A nanobody against an archaeal universal stress protein

A loop phenylalanine distinguished this site on an archaeal universal stress protein, offering an aromatic ring that several side chains of the starting nanobody leaned against. Every structure and outcome described here came from computation, and none was measured.

Target sequence: MSRFLVACDGSELSGKALEKAITMAREDDEIVVLYVIPQTLIEEFRGIIPEVTKAEAQDVVNKAADTVKARGRKAIVLVREGDIAKEIIHFAQELECSLILIGSRGMSKISTFALGSVAEQVAKNADRAVLIIK

Starting nanobody: QVQLQESGGGLVQSGGSLRLSCAASRNTFRILAMGWYRQAPGNQRELVASIDSKGKTWYVDSVKGRFTISRDIAENTVYLQMNSLNPEDTAVYYCKGLFTRGGVFPLYWGKGTQVTVSS

In silico complex, binder last:
Amino acid sequence: MSRFLVACDGSELSGKALEKAITMAREDDEIVVLYVIPQTLIEEFRGIIPEVTKAEAQDVVNKAADTVKARGRKAIVLVREGDIAKEIIHFAQELECSLILIGSRGMSKISTFALGSVAEQVAKNADRAVLIIK
Amino acid sequence: QVQLQESGGGLVQSGGSLRLSCAASRNTFRILAMGWYRQAPGNQRELVASIDSKGKTWYVDSVKGRFTISRDIAENTVYLQMNSLNPEDTAVYYCKGLFTRGGVFPLYWGKGTQVTVSS
Repeated sequence: MSRFLVACDGSELSGKALEKAITMAREDDEIVVLYVIPQTLIEEFRGIIPEVTKAEAQDVVNKAADTVKARGRKAIVLVREGDIAKEIIHFAQELECSLILIGSRGMSKISTFALGSVAEQVAKNADRAVLIIK
Repeated sequence: QVQLQESGGGLVQSGGSLRLSCAASRNTFRILAMGWYRQAPGNQRELVASIDSKGKTWYVDSVKGRFTISRDIAENTVYLQMNSLNPEDTAVYYCKGLFTRGGVFPLYWGKGTQVTVSS
């Protein structure tokens, strides 16, 4: 049994990362769907946003989990707030994930060919395999 | 894309009132939160008031009790009622919207409207 962590942010690339995890997983494998609400977003409206943003993030991970379950895989969902890269690395360690799957860019990055800051930080600082979806 | 358009700014005497409006263009996104920021010359842009999709509000201390943020969901519009204005309220007022569609949370700024409070 292996556990794969997929970082989701509702973007197209994070959806491709989820699809990749599903196709790689064996029947007994588990897929962790993690959405991290960035600290900078929470600060934008000074404390009245977290509840509504948390509800929307929960909907994203629940829909992703439904997709995982419909494909015959076990899903674990997490919604966290904070530094995106740090939370991804931390929960990959805490849940003993063998692989981290992330998109090369997130929703906060303009369309460039450069690796987004989250993907770069995870790739540099994780202590396990990272698969970056382009 | 969502475009935000402010209106209702202008010149007003100290102690007077103004009502600002911020209308979002027709779009496929839902409004998750809206806020009013202001920027006086030489200062950084600061959040003045905000309201979320559940109606929860926040105000900076300097405007509390004088300003009221509200929304009209059907018109995709957010208002800022500004009462008991004083010259220190003089600034360009900007609306900012947090939107959502499928877990994507884009942020858009309006172009700004000038509020000038004379002595």

Residues were numbered sequentially along each chain, without an antibody numbering scheme. At the start, binder L47, S50, K96 and L98 surrounded that phenylalanine, target F45. Binder R30 and K96 formed salt bridges with target E56 and E44, respectively.

The first candidate, V104→I, was predicted to hold the target about as tightly as the starting nanobody. In CDR3, the binder's third variable loop, valine had grazed target G10 and M107, and the longer isoleucine rested against both. The closer contact brought no evident benefit, so the starting sequence remained the working design.

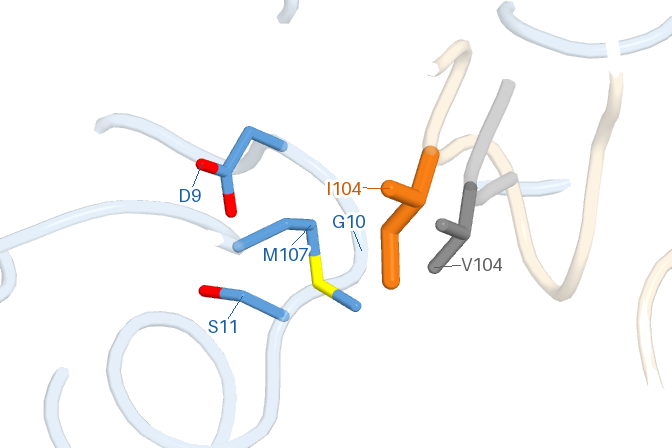
V104→I beside target G10 and M107, with the old side chain gray, the new one orange and target residues blue. These views use one predicted model apiece and draw its polar contacts as dashes; the text follows the consensus of the predictions, so the two can differ.

L107→I left the modelled hold on the target much as it was. Both isomers lay against target E44 from this CDR3 position, although binder Y37 lost a hydrogen bond to that glutamate. The mutation was not kept.

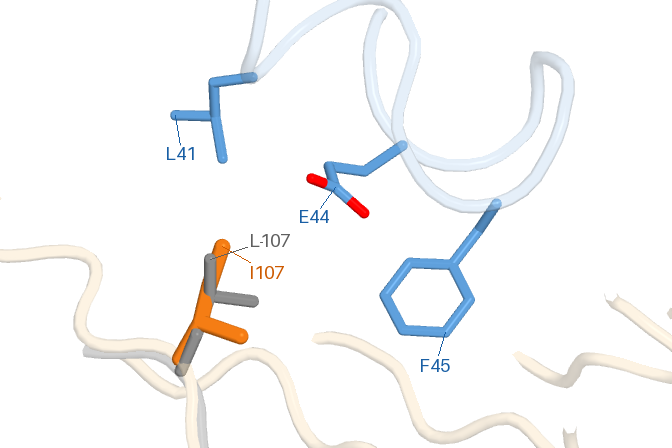
L107→I near target L41, E44 and F45.

Once G103→Q was made, the predicted interaction weakened. This CDR3 glycine had hydrogen-bonded through its backbone to target Y35, whereas the glutamine variant could not be placed reliably. Glycine needs little room and permits unusual backbone angles, either of which may have mattered, and it was retained.

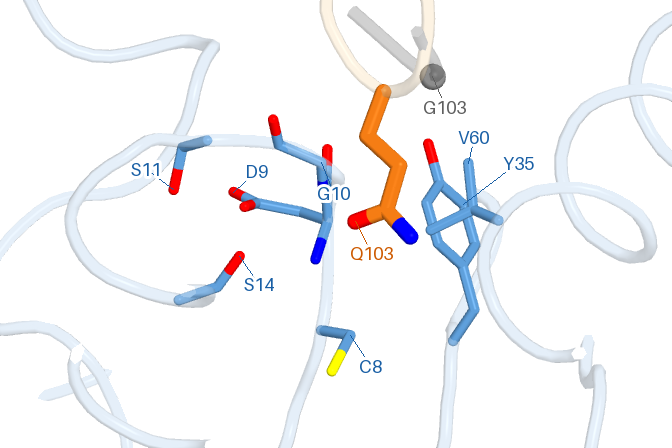
G103→Q laid onto the earlier design's pose, near target D9, G10, Y35 and V60.

With S50→K, computed binding came out weaker than for the working design. The small CDR2 serine had sat against target F45, and no dependable arrangement emerged for lysine. A long, charged side chain was perhaps hard to accommodate beside the ring. Serine stayed.

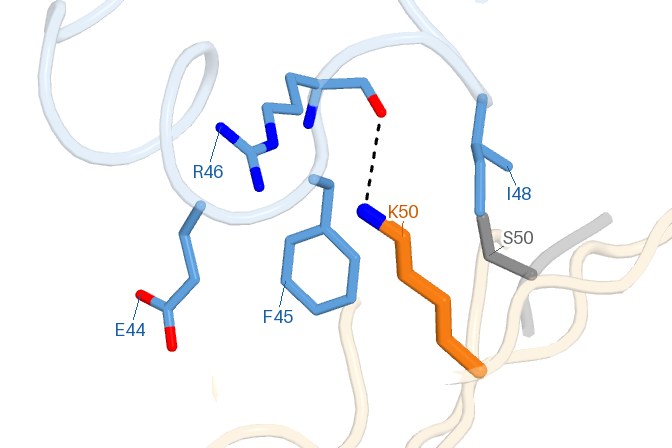
S50→K beside target E44, F45, R46 and I48.

V104→M registered about the same predicted affinity as the working design. Valine's faint contacts with target G10 and M107 gave way to firmer contact with M107 alone. As with isoleucine, a larger nonpolar side chain seemed to add little, and it was set aside.

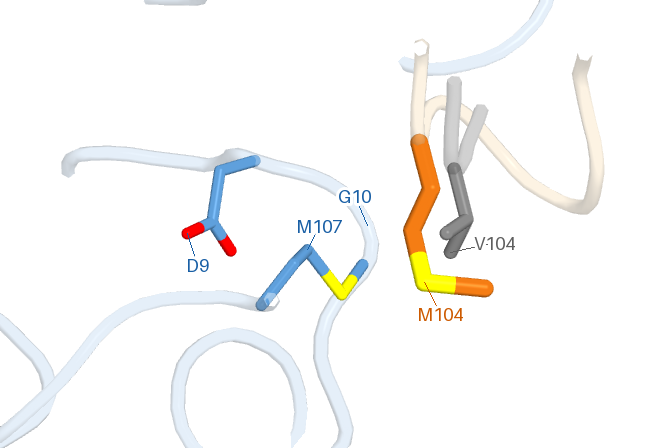
V104→M near target D9, G10 and M107.

The P106→H candidate appeared, in the prediction, to bind far more strongly than the working design. The CDR3 proline had made no consistent target contact, and histidine only brushed target M107. Elsewhere, binder S50 gained a hydrogen bond to the backbone of target F45 and binder V104 settled against target G10, while binder L32 left target V52. Histidine's own contact hardly explained so large a gain; replacing proline may have let the loop seat differently. This candidate became the working design.

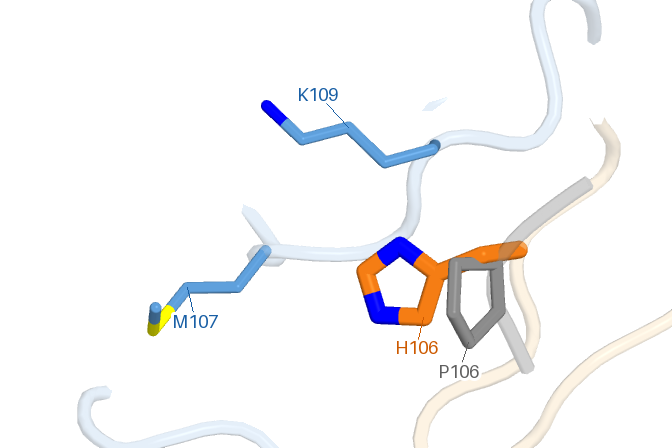
P106→H beside target M107 and K109.

Adopting V104→P was expected to tighten the hold on the target greatly. Valine had been lying against target G10 and M107, whereas proline met target D9 and S11, and neighboring binder F105 gained contact with target I37. Proline's ring restricts the backbone, which may have favored a loop shape suited to this surface. The mutation joined H106 in the working design.

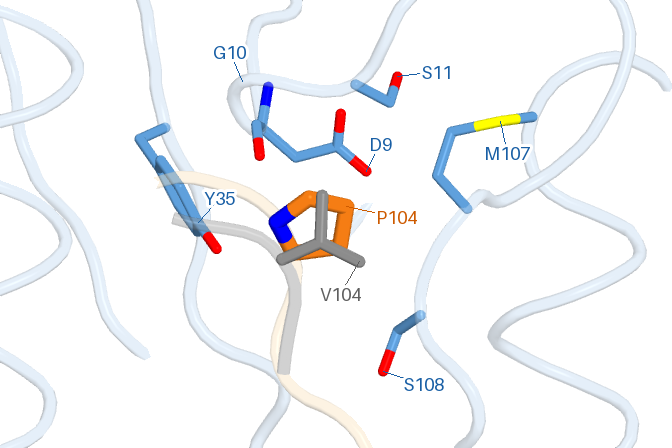
V104→P among target D9, G10, S11 and M107.

P104→Y left the predicted hold far looser. Tyrosine kept contact with target D9 but exchanged S11 for M107, also hydrogen-bonding to that methionine's backbone, and binder T100 gained a hydrogen bond to target E56. However, binder S50 lost its bond to target F45, and binder F105 parted from target I37. The new bonds apparently could not replace the fit obtained with proline, which was kept.

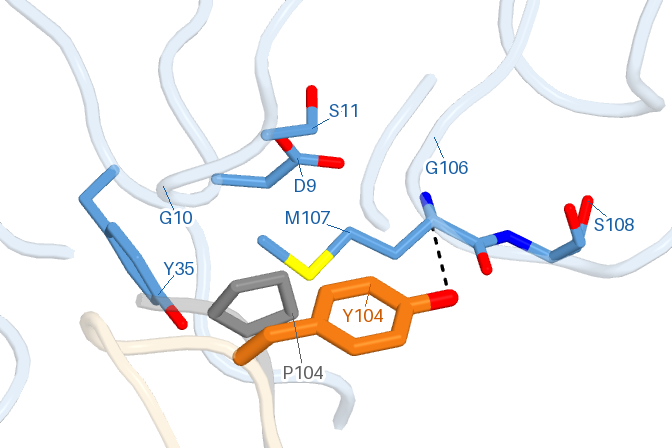
P104→Y among target D9, S11, Y35 and M107.

Once G97→Y was introduced near the base of CDR3, the modelled interaction was undermined. Despite its size, tyrosine only skimmed target F45, as glycine had. Binder Y37 gained a hydrogen bond to target E44, and binder F105 traded target I37 for I110, suggesting that the added bulk shifted the loop. The working design was unchanged.

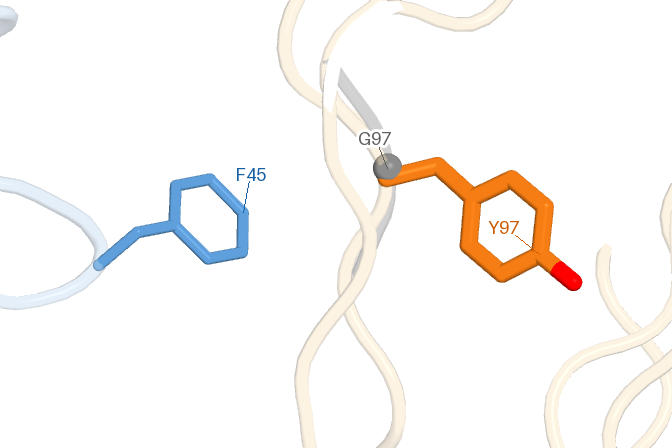
G97→Y beside target F45.

With L107→P, predicted binding came out far weaker. In the working design, leucine now lay against target L41, E44, F45 and I110, a largely hydrophobic patch, while proline reached only target K109. Binder S50 also lost both its packing and its hydrogen bond with target F45, though binder Y37 gained a bond to the backbone of target E44. Leaving the patch uncovered was a likely cost, and leucine was retained.

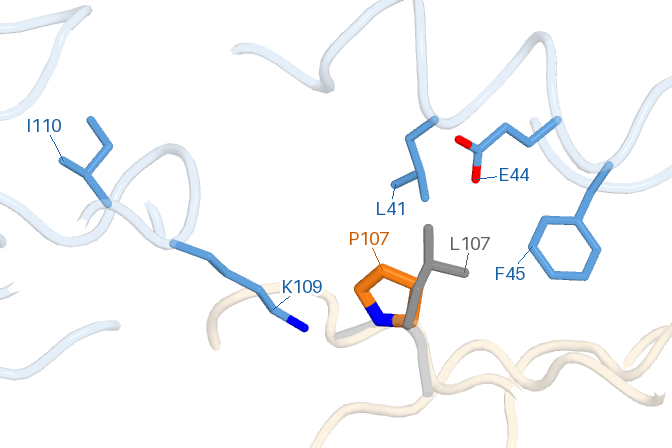
L107→P near target L41, E44, F45, K109 and I110.

L107→I, tried again on the current working design, registered a large fall in computed affinity. Isoleucine kept target L41 but lost E44, F45 and I110. Branching closer to the backbone, it probably could not span the patch as leucine did, and it was discarded. A mutation that had been neutral in the starting sequence thus became costly after nearby loop residues changed.

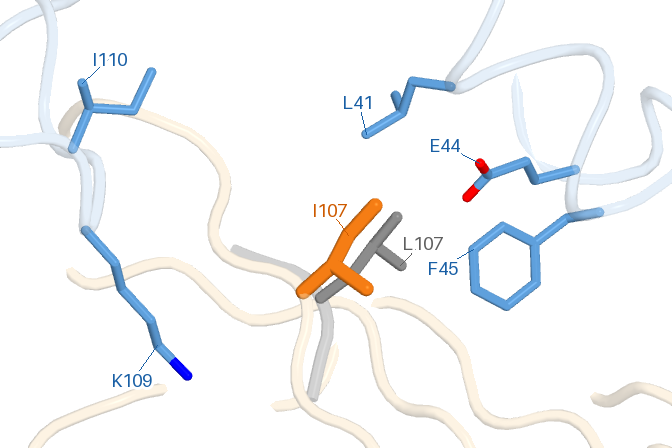
L107→I near target L41, E44, F45, K109 and I110.

The G103→P candidate seemed, as modelled, to bind far less strongly. Proline rested on target Y35 and V60, but glycine's backbone hydrogen bond to Y35 disappeared. Binder T100, P104 and F105 lost contact with target E56, S11 and I37, respectively, although binder Y37 gained a bond to target E44. Together with the glutamine result, this suggested that the loop depended on glycine's small size or backbone freedom. Glycine stayed.

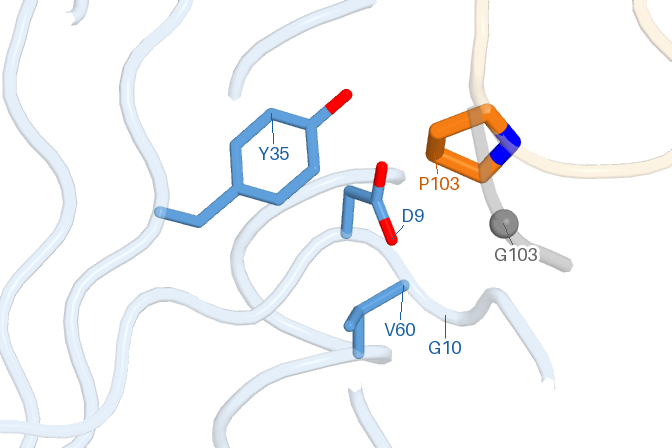
G103→P beside target D9, G10, Y35 and V60.

W58→G, if adopted, was expected to hold the target more weakly. The CDR2 tryptophan had lain against target R46, whereas glycine scarcely reached target I48. Binder S50 gained contact with that isoleucine as binder D52 lost it. A broad aromatic ring makes a good partner for arginine, and its removal plausibly explained the decline. Tryptophan was kept.

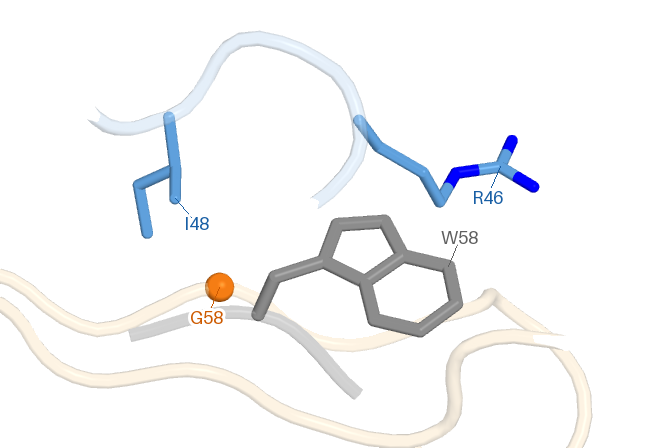
W58→G near target R46 and I48.

H106→A left the computed hold much looser. Histidine in the working design rested against target K109, while alanine found no lasting partner, presumably being too short. Binder Y37 gained a hydrogen bond to target E44 without making up the difference, and the mutation was dropped.

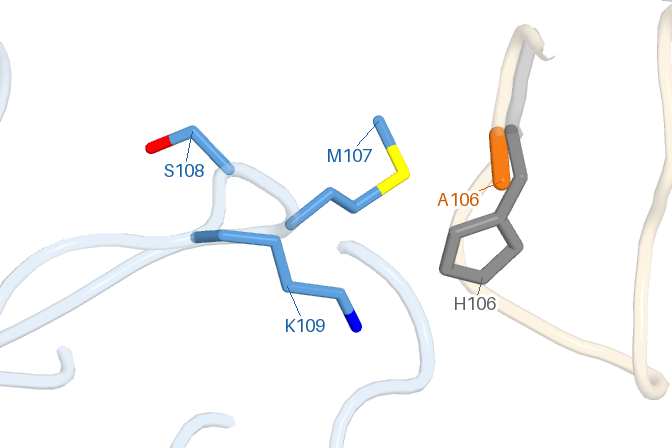
H106→A beside target M107, S108 and K109.

Once S50→F was made, the predicted interaction weakened. Phenylalanine touched target F45, I48 and I49 but lacked the hydroxyl with which serine had bonded to the F45 backbone. Binder D52 and K56 lost target I48 as binder W58 gained it, and binder Y37 and K96 added contacts with target E44. As with lysine, a large side chain seemed less suitable than serine, which remained.

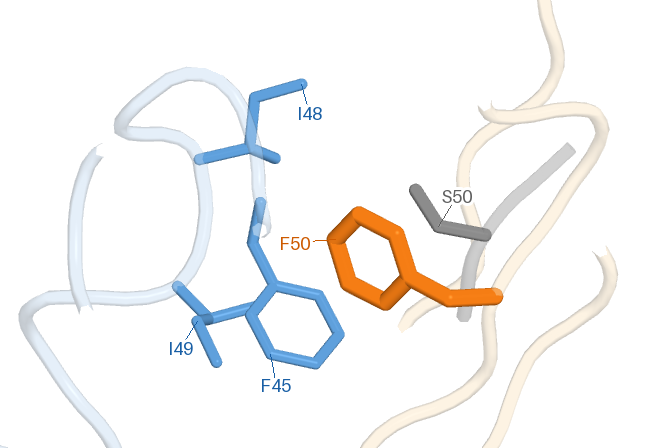
S50→F beside target F45, I48 and I49.

With H106→L, modelled binding came out far weaker than for the working design. Like alanine, leucine lost target K109 and made no stable contact of its own, while binder Y37 again bonded to target E44. Bulk alone therefore seemed insufficient, and histidine's flat shape or polarity may have mattered. Histidine was retained.

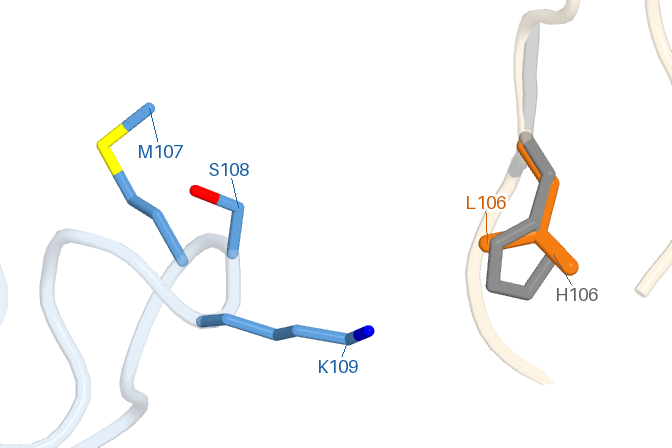
H106→L beside target M107, S108 and K109.

The best design overall carried V104→P/P106→H. It was predicted to bind far more strongly than the starting nanobody, and its interface was modelled with confidence.

Final nanobody: QVQLQESGGGLVQSGGSLRLSCAASRNTFRILAMGWYRQAPGNQRELVASIDSKGKTWYVDSVKGRFTISRDIAENTVYLQMNSLNPEDTAVYYCKGLFTRGGPFHLYWGKGTQVTVSS

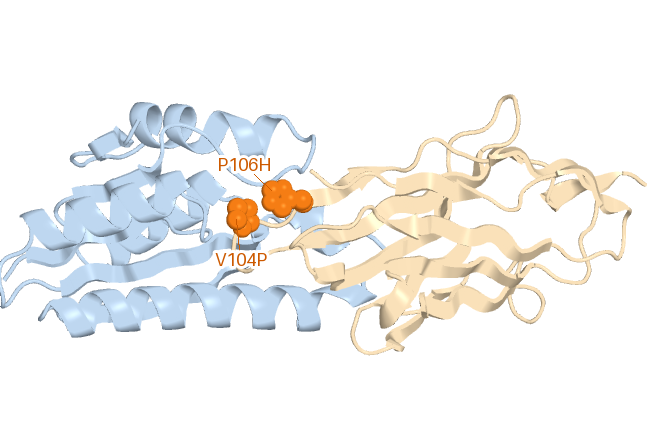
The final complex, with the target pale blue, the binder pale orange and the side chains of V104→P/P106→H as orange spheres.

Against this target, the predictions favored a closely fitted CDR3: glycine at 103 to bond with target Y35, proline at 104 against target D9 and S11, histidine at 106 beside target K109, and leucine at 107 across target L41, E44, F45 and I110. In CDR2 they favored a small hydrogen-bonding residue at 50 beside target F45 and tryptophan at 58 against target R46. Binder F105 lay against target Y35, I37, L41, T53 and E56, with its backbone bonded to target S108 and K109, and binder R30 and K96 kept their salt bridges, although none of these three positions was tested by mutation.

The predictions disfavored bulk at binder positions 50 and 97, tyrosine in place of P104, and every replacement tried for G103, for H106 or, in the final loop, for L107. Extra hydrogen bonds, such as that from binder Y37 to target E44, often accompanied weaker predicted binding, so the favored course was to preserve the fit of the whole loop before adding any single contact.